# Fitting a Helical Minibinder to ComF

A phenylalanine sits in a loop near the amino terminus of competence protein ComF from Legionellales, offering an aromatic ring to a partner. Short strands, further loops and a helical patch complete the site considered here.

Target sequence, possibly a single domain: MLRFPSACVICSQYHRENCAVCKNCMTLLQPLGHACQYCAFPLPDKDFLVCGQCAKVKPAFDKAFVMYQFEEPLRTLLHQYKYNGALYLRKFLVQLILSALPTEKTKTQCLIPVPLHPQRLRERGFNQAAEFSKHLAKTLKIPCELNLCKKILHTPAQVSLNGKARRNNLRHAFEIKNNAYRHITLVDDLLTTGSTANELAKLFKRQGVERVDIWCCARTC

Starting 94-residue minibinder: SWEELKEEFLIYFQHLFYVMNKLVLSGNSLLKKRKKQFKEMSEEFADTLKEENKKEFLEIVDEFLKDIEHISKEEELEKEQYYFNKFKEVLEKL

Predicted starting complex, target first:
């Protein structure tokens, strides 16, 4: 049987596992550990359930599922994937997303990639979240909705706005189609402040969605 | 199936390209071992090809393995795409 042996993308050592990262280098990834029940921000004490920001203002999304911090070596691998879109990196990154999911079967009805701005899509040539969503959809046998959510293009007049007007436009920068879903999952590569996911969750919940989860490869801390 | 095996080779090429290019840029002695690894697996894969296509395929492998030692960081994307397309074209003739 022809089987292509691997080489670790971090340490470059030969290994026979069908994985881009060897077992030793997997230990270099930094788990989040105990984290906020909403946004997965790391918490110092097991007695806390919610981070300060989420306690102050509860997000519209329900729970972020992410296992690892956005630190080296994962930071470099995510950057390289944005650069080259390589399938061997996508397979690895999707496994990181899967590692954050609970063992019981998810009740999510569909996977929805967080849209990339059209200009960024032209520059990069692909949407990472869309590729992850398609891969996850096949693996989990869950529908993927690639066209349900779009980032709204700005007119030339709107593009010339600066400061407050530009920040406010980002808060209302999405359009979603009518749907009958009750539980959805937003897919992205990286969770930062959660503001994009929060805006999307608000829009979906206005249409009657009851639960919005977030699946990501990594979280900034 | 042939389509699956072809895709697996192209993925393997991208994977080993990344690893070898990193070893070149860092001057790491593992480069020779990874080149040998790629060459041996490519030769095994070539045994699945028609004889007329096997020669062309192996010429691309040899060209690539010589060239990889000299690929700069600035050339990385261009060279990866160049060899990816050469492999893809030969494999699609089948």
């Amino acid at each position: 049987m022809l089987r292509f042996p691997s080489a670790c993308v971090i340490c470059s050592q030969y290994h026979r596992e069908n994985c881009a990262v060897c077992k030793n280098c997997m230990t270099l990834l930094q788990p989040l550990g105990h984290a906020c029940q909403y946004c997965a921000f790391p918490l110092p004490d097991k007695d806390f359930l919610v981070c300060g920001q989420c306690a102050k203002v509860k997000p519209a999304f329900d729970k972020a599922f992410v296992m690892y911090q956005f630190e080296e070596p994962l930071r470099t691998l995510l950057h390289q994937y944005k650069y080259n879109g390589a399938l061997y990196l996508r397979k690895f990154l999707v496994q990181l997303i899967l590692s954050a999911l609970p063992t019981e079967k998810t009740k999510t009805q569909c996977l929805i990639p967080v849209p990339l701005h059209p200009q960024r899509l032209r520059e990069r040539g692909f949407n990472q979240a869309a590729e992850f969503s398609k891969h996850l959809a096949k693996t989990l046998k869950i529908p993927c909705e690639l066209n349900l959510c779009k980032k709204i293009l700005h007119t030339p007049a709107q593009v010339s706005l600066n400061g407050k007007a530009r920040r406010n436009n980002l808060r209302h920068a999405f359009e979603i189609k009518n749907n009958a879903y009750r539980h959805i999952t937003l897919v992205d590569d990286l969770l930062t402040t959660g503001s994009t996911a929060n805006e999307l969750a608000k829009l979906f919940k206005r249409q009657g969605v009851e639960r919005v989860d977030i699946w990501c490869c990594a979280r900034t801390c | 199936s042939w389509e699956e095996l072809k895709e697996e080779f192209l993925i393997y090429f991208q994977h080993l390209f990344y690893v070898m290019n990193k070893l070149v840029l860092s001057g790491n002695s593992l480069l020779k071992k990874r080149k040998k690894q790629f060459k041996e697996m490519s030769e095994e894969f070539a045994d699945t090809l028609k004889e007329e296509n096997k020669k062309e395929f192996l010429e691309i492998v040899d060209e690539f393995l010589k060239d990889i030692e000299h690929i700069s960081k600035e050339e990385e994307l261009e060279k990866e795409q160049y060899y990816f397309n050469k492999f893809k074209e030969v494999l699609e003739k089948l």

All structures and outcomes were computed, and none was confirmed by experiment. Each candidate was made by mutating the parent sequence, the best binder up to that point, and was compared with it. Mutations were carried forward only where stated.

## 1. E44D

Binder E44, in helix 2, rested against target L2. Our model estimated that E44D greatly diminished binding. The candidate could not be placed reliably on the target. Aspartate keeps the charge but is one methylene shorter, so reach may have mattered in this parent sequence.

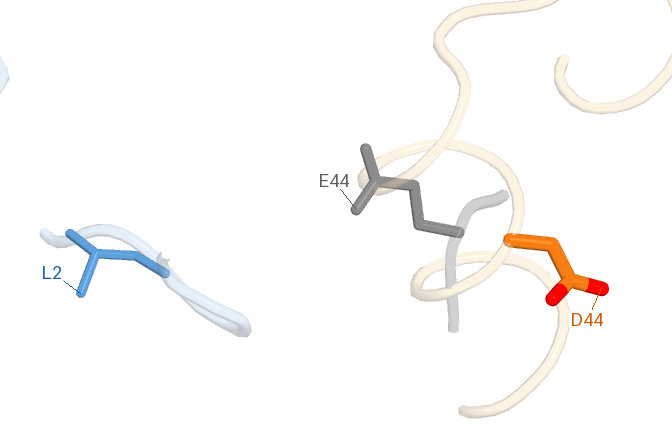
E44D beside target L2, with the old side chain gray, the new one orange and the target blue. Here and below, any dashes link polar atoms that lie close in one sampled model; the description keeps to bonds found in a majority of the models.

## 2. Y12V/H15Y

In binder helix 1, Y12 lay against target F4, while H15 touched target S6, A20 and Y88 and hydrogen-bonded to the A7 backbone. For Y12V/H15Y, predicted binding deteriorated sharply. No dependable arrangement of the complex emerged. Losing a ring at position 12 or enlarging one at 15 could each have been responsible.

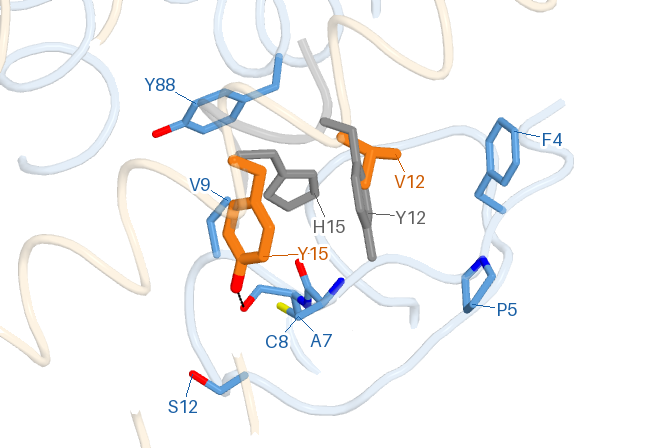
Y12V/H15Y among target residues including F4, A7 and Y88.

## 3. E8N

Binder E8, in helix 1, also leaned on target F4. According to the prediction, E8N bound far worse than the parent sequence. Its position on the target was uncertain. Asparagine is shorter and uncharged, and may have offered the ring too little aliphatic surface.

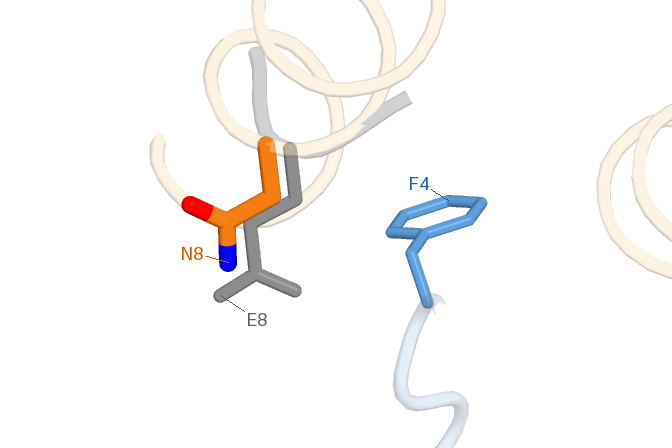
E8N beside target F4.

## 4. R34K

From binder helix 2, R34 hydrogen-bonded to the target S12 backbone and lay against target Y14. Judged against the parent sequence, the modelled hold of R34K was much looser. No convincing binding geometry was found. Lysine preserves the positive charge, suggesting that arginine's reach or flat, hydrogen-bonding guanidinium group mattered.

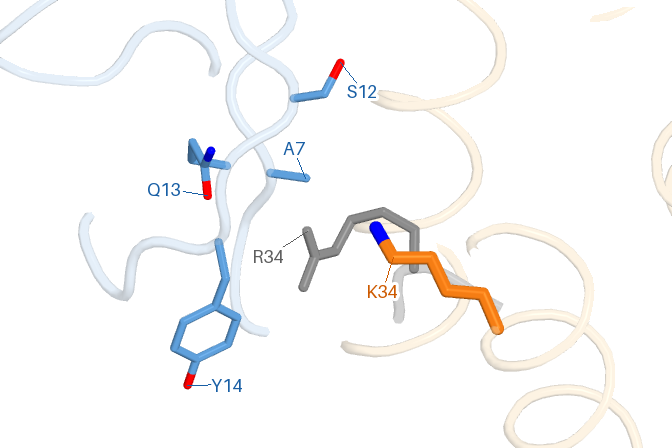
R34K laid onto the parent sequence's pose, with target A7, S12, Q13 and Y14.

## 5. M41E

Binder M41, in helix 2, covered target F4 and P5. Once the binder acquired M41E, the complex was expected to be more stable, and the mutation was kept. Glutamate touched the same residues, while binder Q37 lost its hydrogen bonds to the target P5 and S6 backbone and its contact with Y14. These changes did not explain the gain.

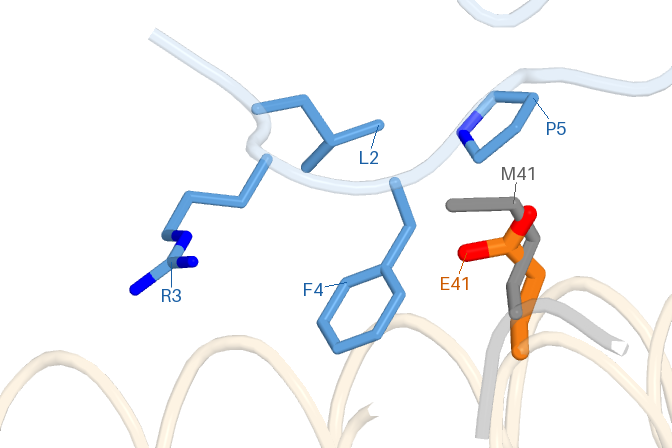
M41E with target L2, R3, F4 and P5.

## 6. E75Q/L94E

Neither binder E75, in helix 4, nor the terminal L94 touched the target consistently. Our model estimated that E75Q/L94E boosted binding, and both mutations were carried forward. The new residues made no steady contact either, although binder Q37 regained target Y14. The effect was presumably indirect and could not be assigned to either mutation.

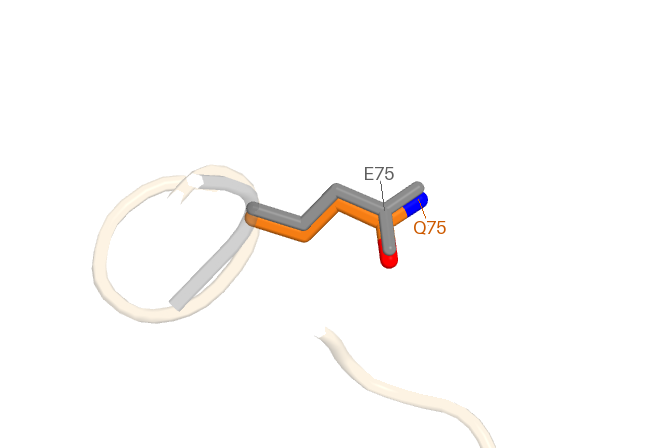
E75Q, with no target residue near enough to draw.

## 7. Q14S

Binder Q14, in helix 1, hydrogen-bonded to the target G85 backbone and touched target Y88. For Q14S, predicted binding persisted essentially unchanged. Serine still met Y88 but lacked the hydrogen bond, and binder Q37 left target Y14. Neither lost interaction appeared essential.

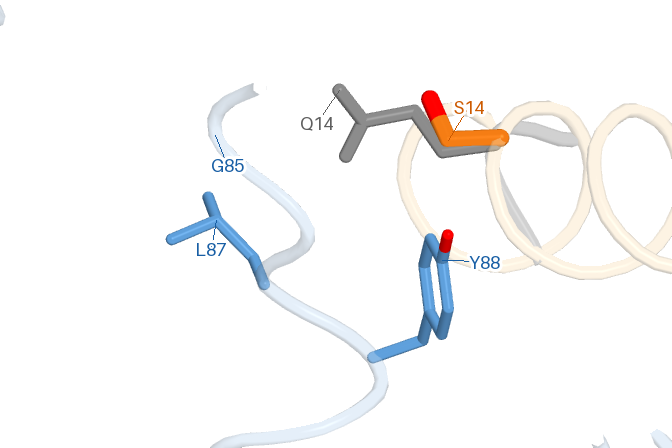
Q14S with target G85, L87 and Y88.

## 8. L30F

Binder L30, in helix 2, sat against target S12. According to the prediction, L30F bound much worse than the parent sequence. Phenylalanine met target Q13 instead, perhaps because its rigid ring did not fit where leucine had lain along the strand.

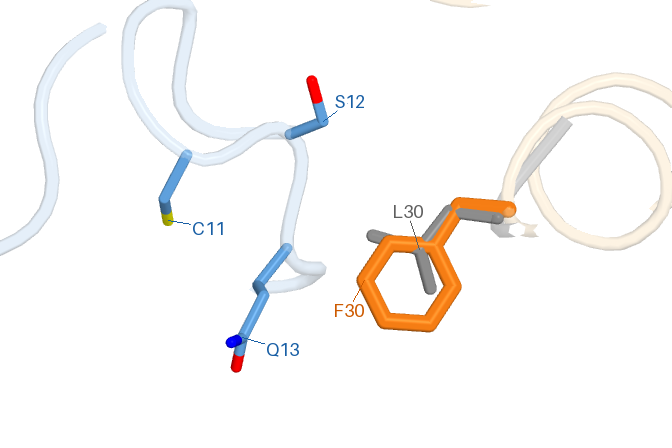
L30F with target C11, S12 and Q13.

## 9. Y12R

The ring of binder Y12 rested on target F4. Relative to the parent sequence, the computed hold of Y12R was far looser. Arginine hydrogen-bonded to the target P5 backbone, but binder positions 8, 9 and 12 all lost F4, and binder H15 lost target S6. Tyrosine probably helped organize the packing around F4.

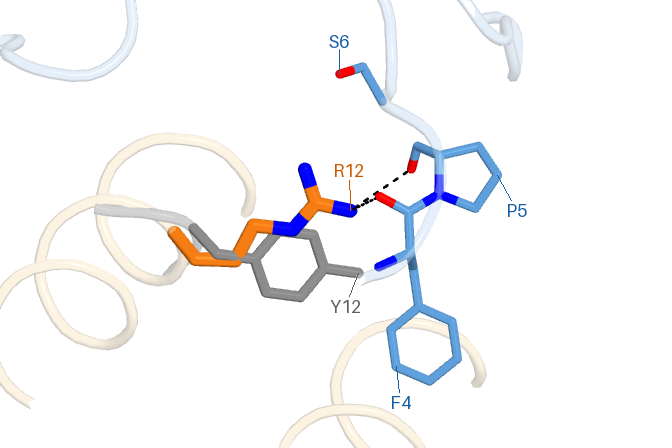
Y12R with target F4, P5 and S6.

## 10. I11T/E41D

Binder I11, in helix 1, contacted target L87 and Y88, while binder E41 now touched only target P5. With I11T/E41D, the complex was expected to be less stable. Threonine retained only Y88, and aspartate touched target F4 and P5. Reduced hydrophobic contact with L87 was a plausible cause, but the shorter acid may also have contributed.

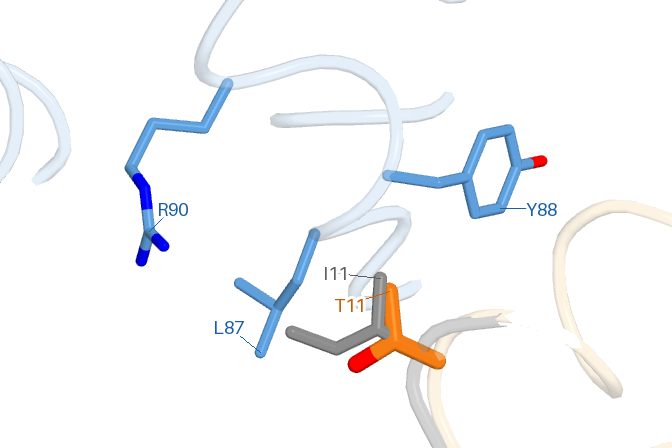
I11T with target L87, Y88 and R90.

## 11. K22I

Binder K22, in helix 1, donated hydrogen bonds to the backbone of target V9 and I10. Our model estimated that K22I severely diminished binding. Isoleucine only grazed V9, and its side chain cannot bond to backbone carbonyls. A new salt bridge from binder E7 to target R90 and a hydrogen bond from binder Q14 to the target L87 backbone apparently could not compensate.

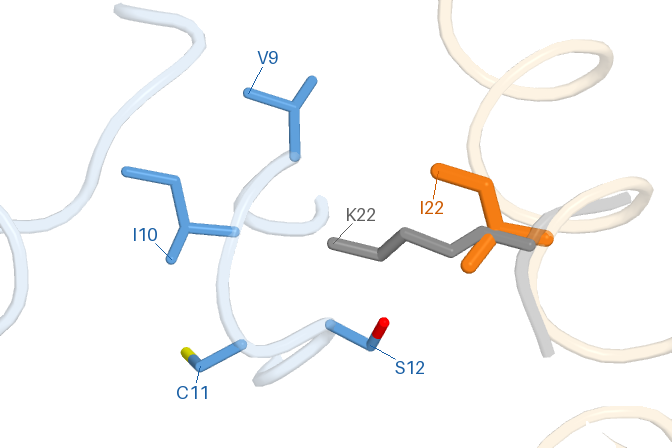
K22I with target V9, I10, C11 and S12.

## 12. Q14A

Binder Q14 still engaged the target G85 backbone and Y88 side chain. For Q14A, predicted binding stayed about the same. Like serine, alanine kept Y88 and gave up the hydrogen bond, suggesting that a small side chain supplied enough contact here.

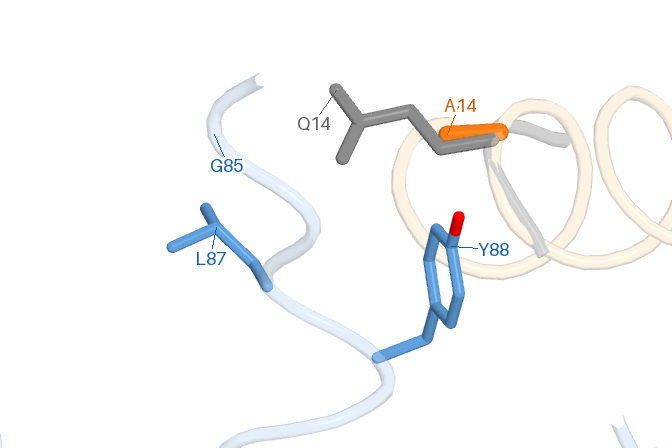
Q14A with target G85, L87 and Y88.

## 13. L23F

Binder L23, in helix 1, touched target S12. According to the prediction, L23F bound far worse than the parent sequence. Phenylalanine kept that contact, but binder Y18 lost target Q80, and binder V19 lost target V9 and S12. Meanwhile, binder E7 and Q14 gained target R90 and L87, respectively. The larger ring may have tilted the helix away from the target's central loop.

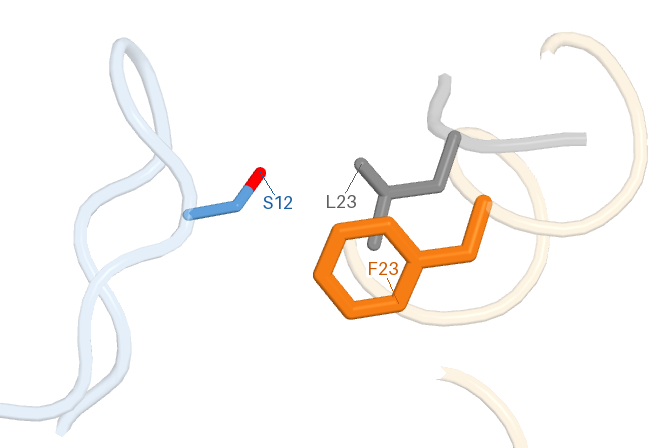
L23F beside target S12.

## 14. H15N

Binder H15 lay among target S6, A20 and Y88, hydrogen-bonded to the A7 backbone. Judged against the parent sequence, the modelled hold of H15N was firmer, and the mutation was kept. Asparagine preserved the hydrogen bond and nestled against A7 and Y88. Binder L5, E7 and Y12 gained target F4, R90 and P5, respectively, while binder V19 lost target V9 and binder L30 lost target S12. The smaller amide may have let the helix settle more favorably.

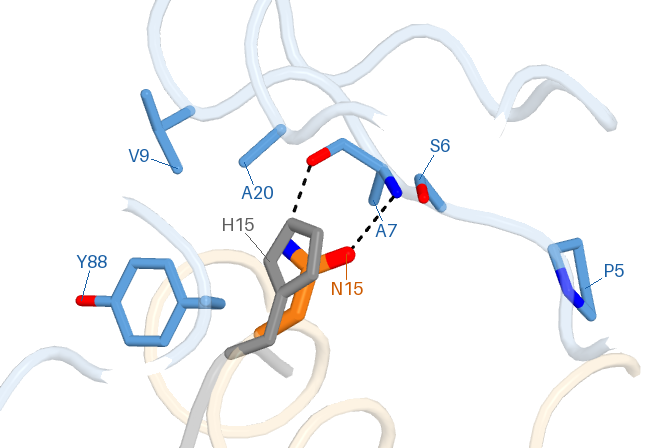
H15N among target residues including S6, A7, A20 and Y88.

## 15. E44L

By this stage, binder E44 had no lasting contact with the target. Once the binder acquired E44L, the complex was expected to be less stable. Leucine found no steady partner either, and binder L5 lost target F4. The local contacts did not explain the decline, which may have been indirect.

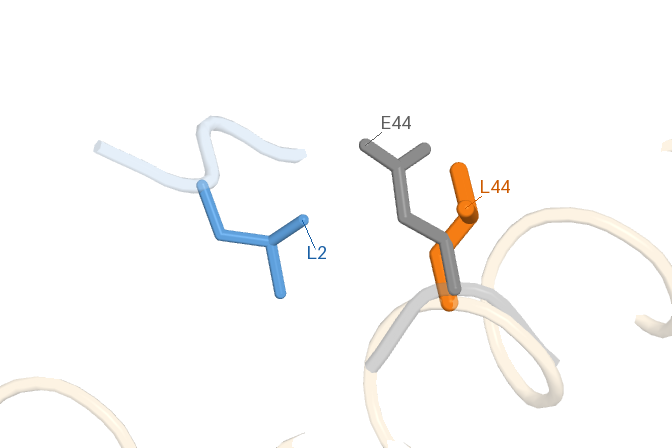
E44L with target L2.

## 16. Y12R

Binder Y12 now touched target F4 and P5 and hydrogen-bonded to target Y14. Our model estimated that Y12R again greatly diminished binding. Arginine touched F4 and hydrogen-bonded to its backbone and to target N18. However, binder L5 lost F4, binder E8 shifted from F4 to target L2, and binder L16 lost target A7. New polar bonds again seemed a poor exchange for the surrounding packing.

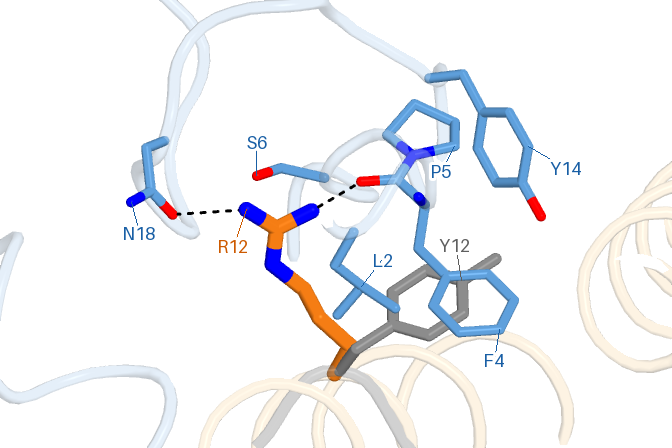
Y12R among target residues including F4, P5, Y14 and N18.

## 17. S1K/E44D

Neither the binder's terminal S1 nor its E44 made steady target contact. For S1K/E44D, predicted binding remained about the same. Neither replacement engaged the target. E44D had been very costly when E44 touched target L2, so its effect probably depended on the surrounding sequence, although compensation by S1K could not be excluded.

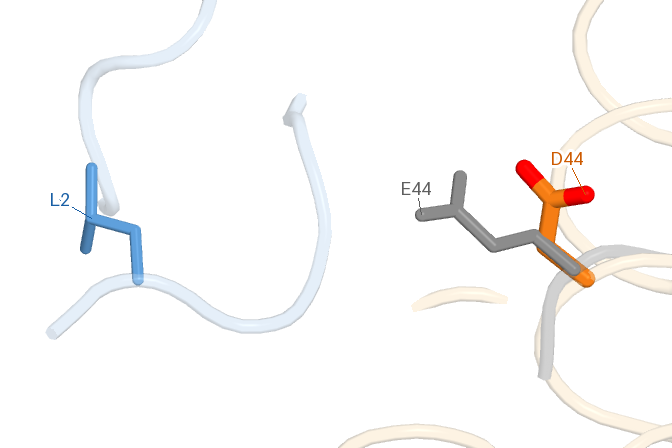
E44D with target L2.

## The resulting design

Candidate 14, carrying H15N/M41E/E75Q/L94E, was the best overall. It was predicted to bind far better than the starting design, with a confidently modelled interface.

Final sequence: SWEELKEEFLIYFQNLFYVMNKLVLSGNSLLKKRKKQFKEESEEFADTLKEENKKEFLEIVDEFLKDIEHISKEQELEKEQYYFNKFKEVLEKE

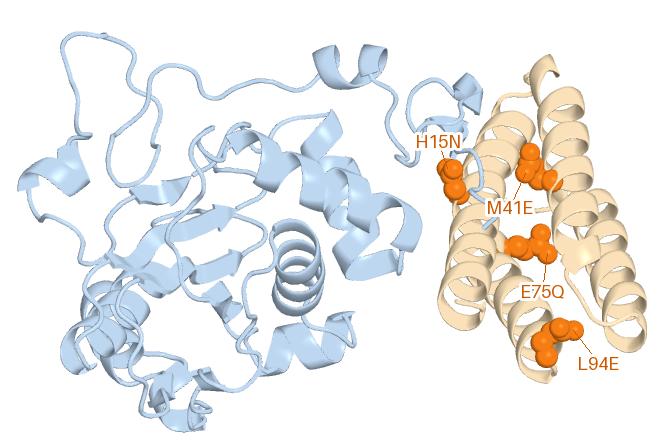
The final complex, with the target pale blue, the binder pale orange and side chains that differ from the start as orange spheres.

## What the predictions favored

Binder helix 1 carried most of the interface. Its L5, E8, F9 and Y12, joined by F45 from helix 2, surrounded target F4, while its I11, Q14, N15 and Y18 gathered around target Y88. The predictions favored aromatic tyrosine at binder position 12, glutamate over asparagine at 8 and, less certainly, a hydrophobic residue at 11. Position 14 tolerated small side chains.

Between these aromatic residues, the target's backbone called for suitably sized hydrogen-bond donors: compact binder N15 for target A7, and long binder K22 and R34 for target V9 and S12. Glutamate was favored over methionine at binder position 41, where it formed a salt bridge with target R16 in the final model. E75Q/L94E helped as a pair without steady target contact.

The predictions disfavored replacing the leucines at binder positions 23 and 30 with bulky rings, removing the donor at 22, or placing leucine at 44. They also argued against arginine at 12 despite its new hydrogen bonds, and against lysine at 34 despite its conserved charge.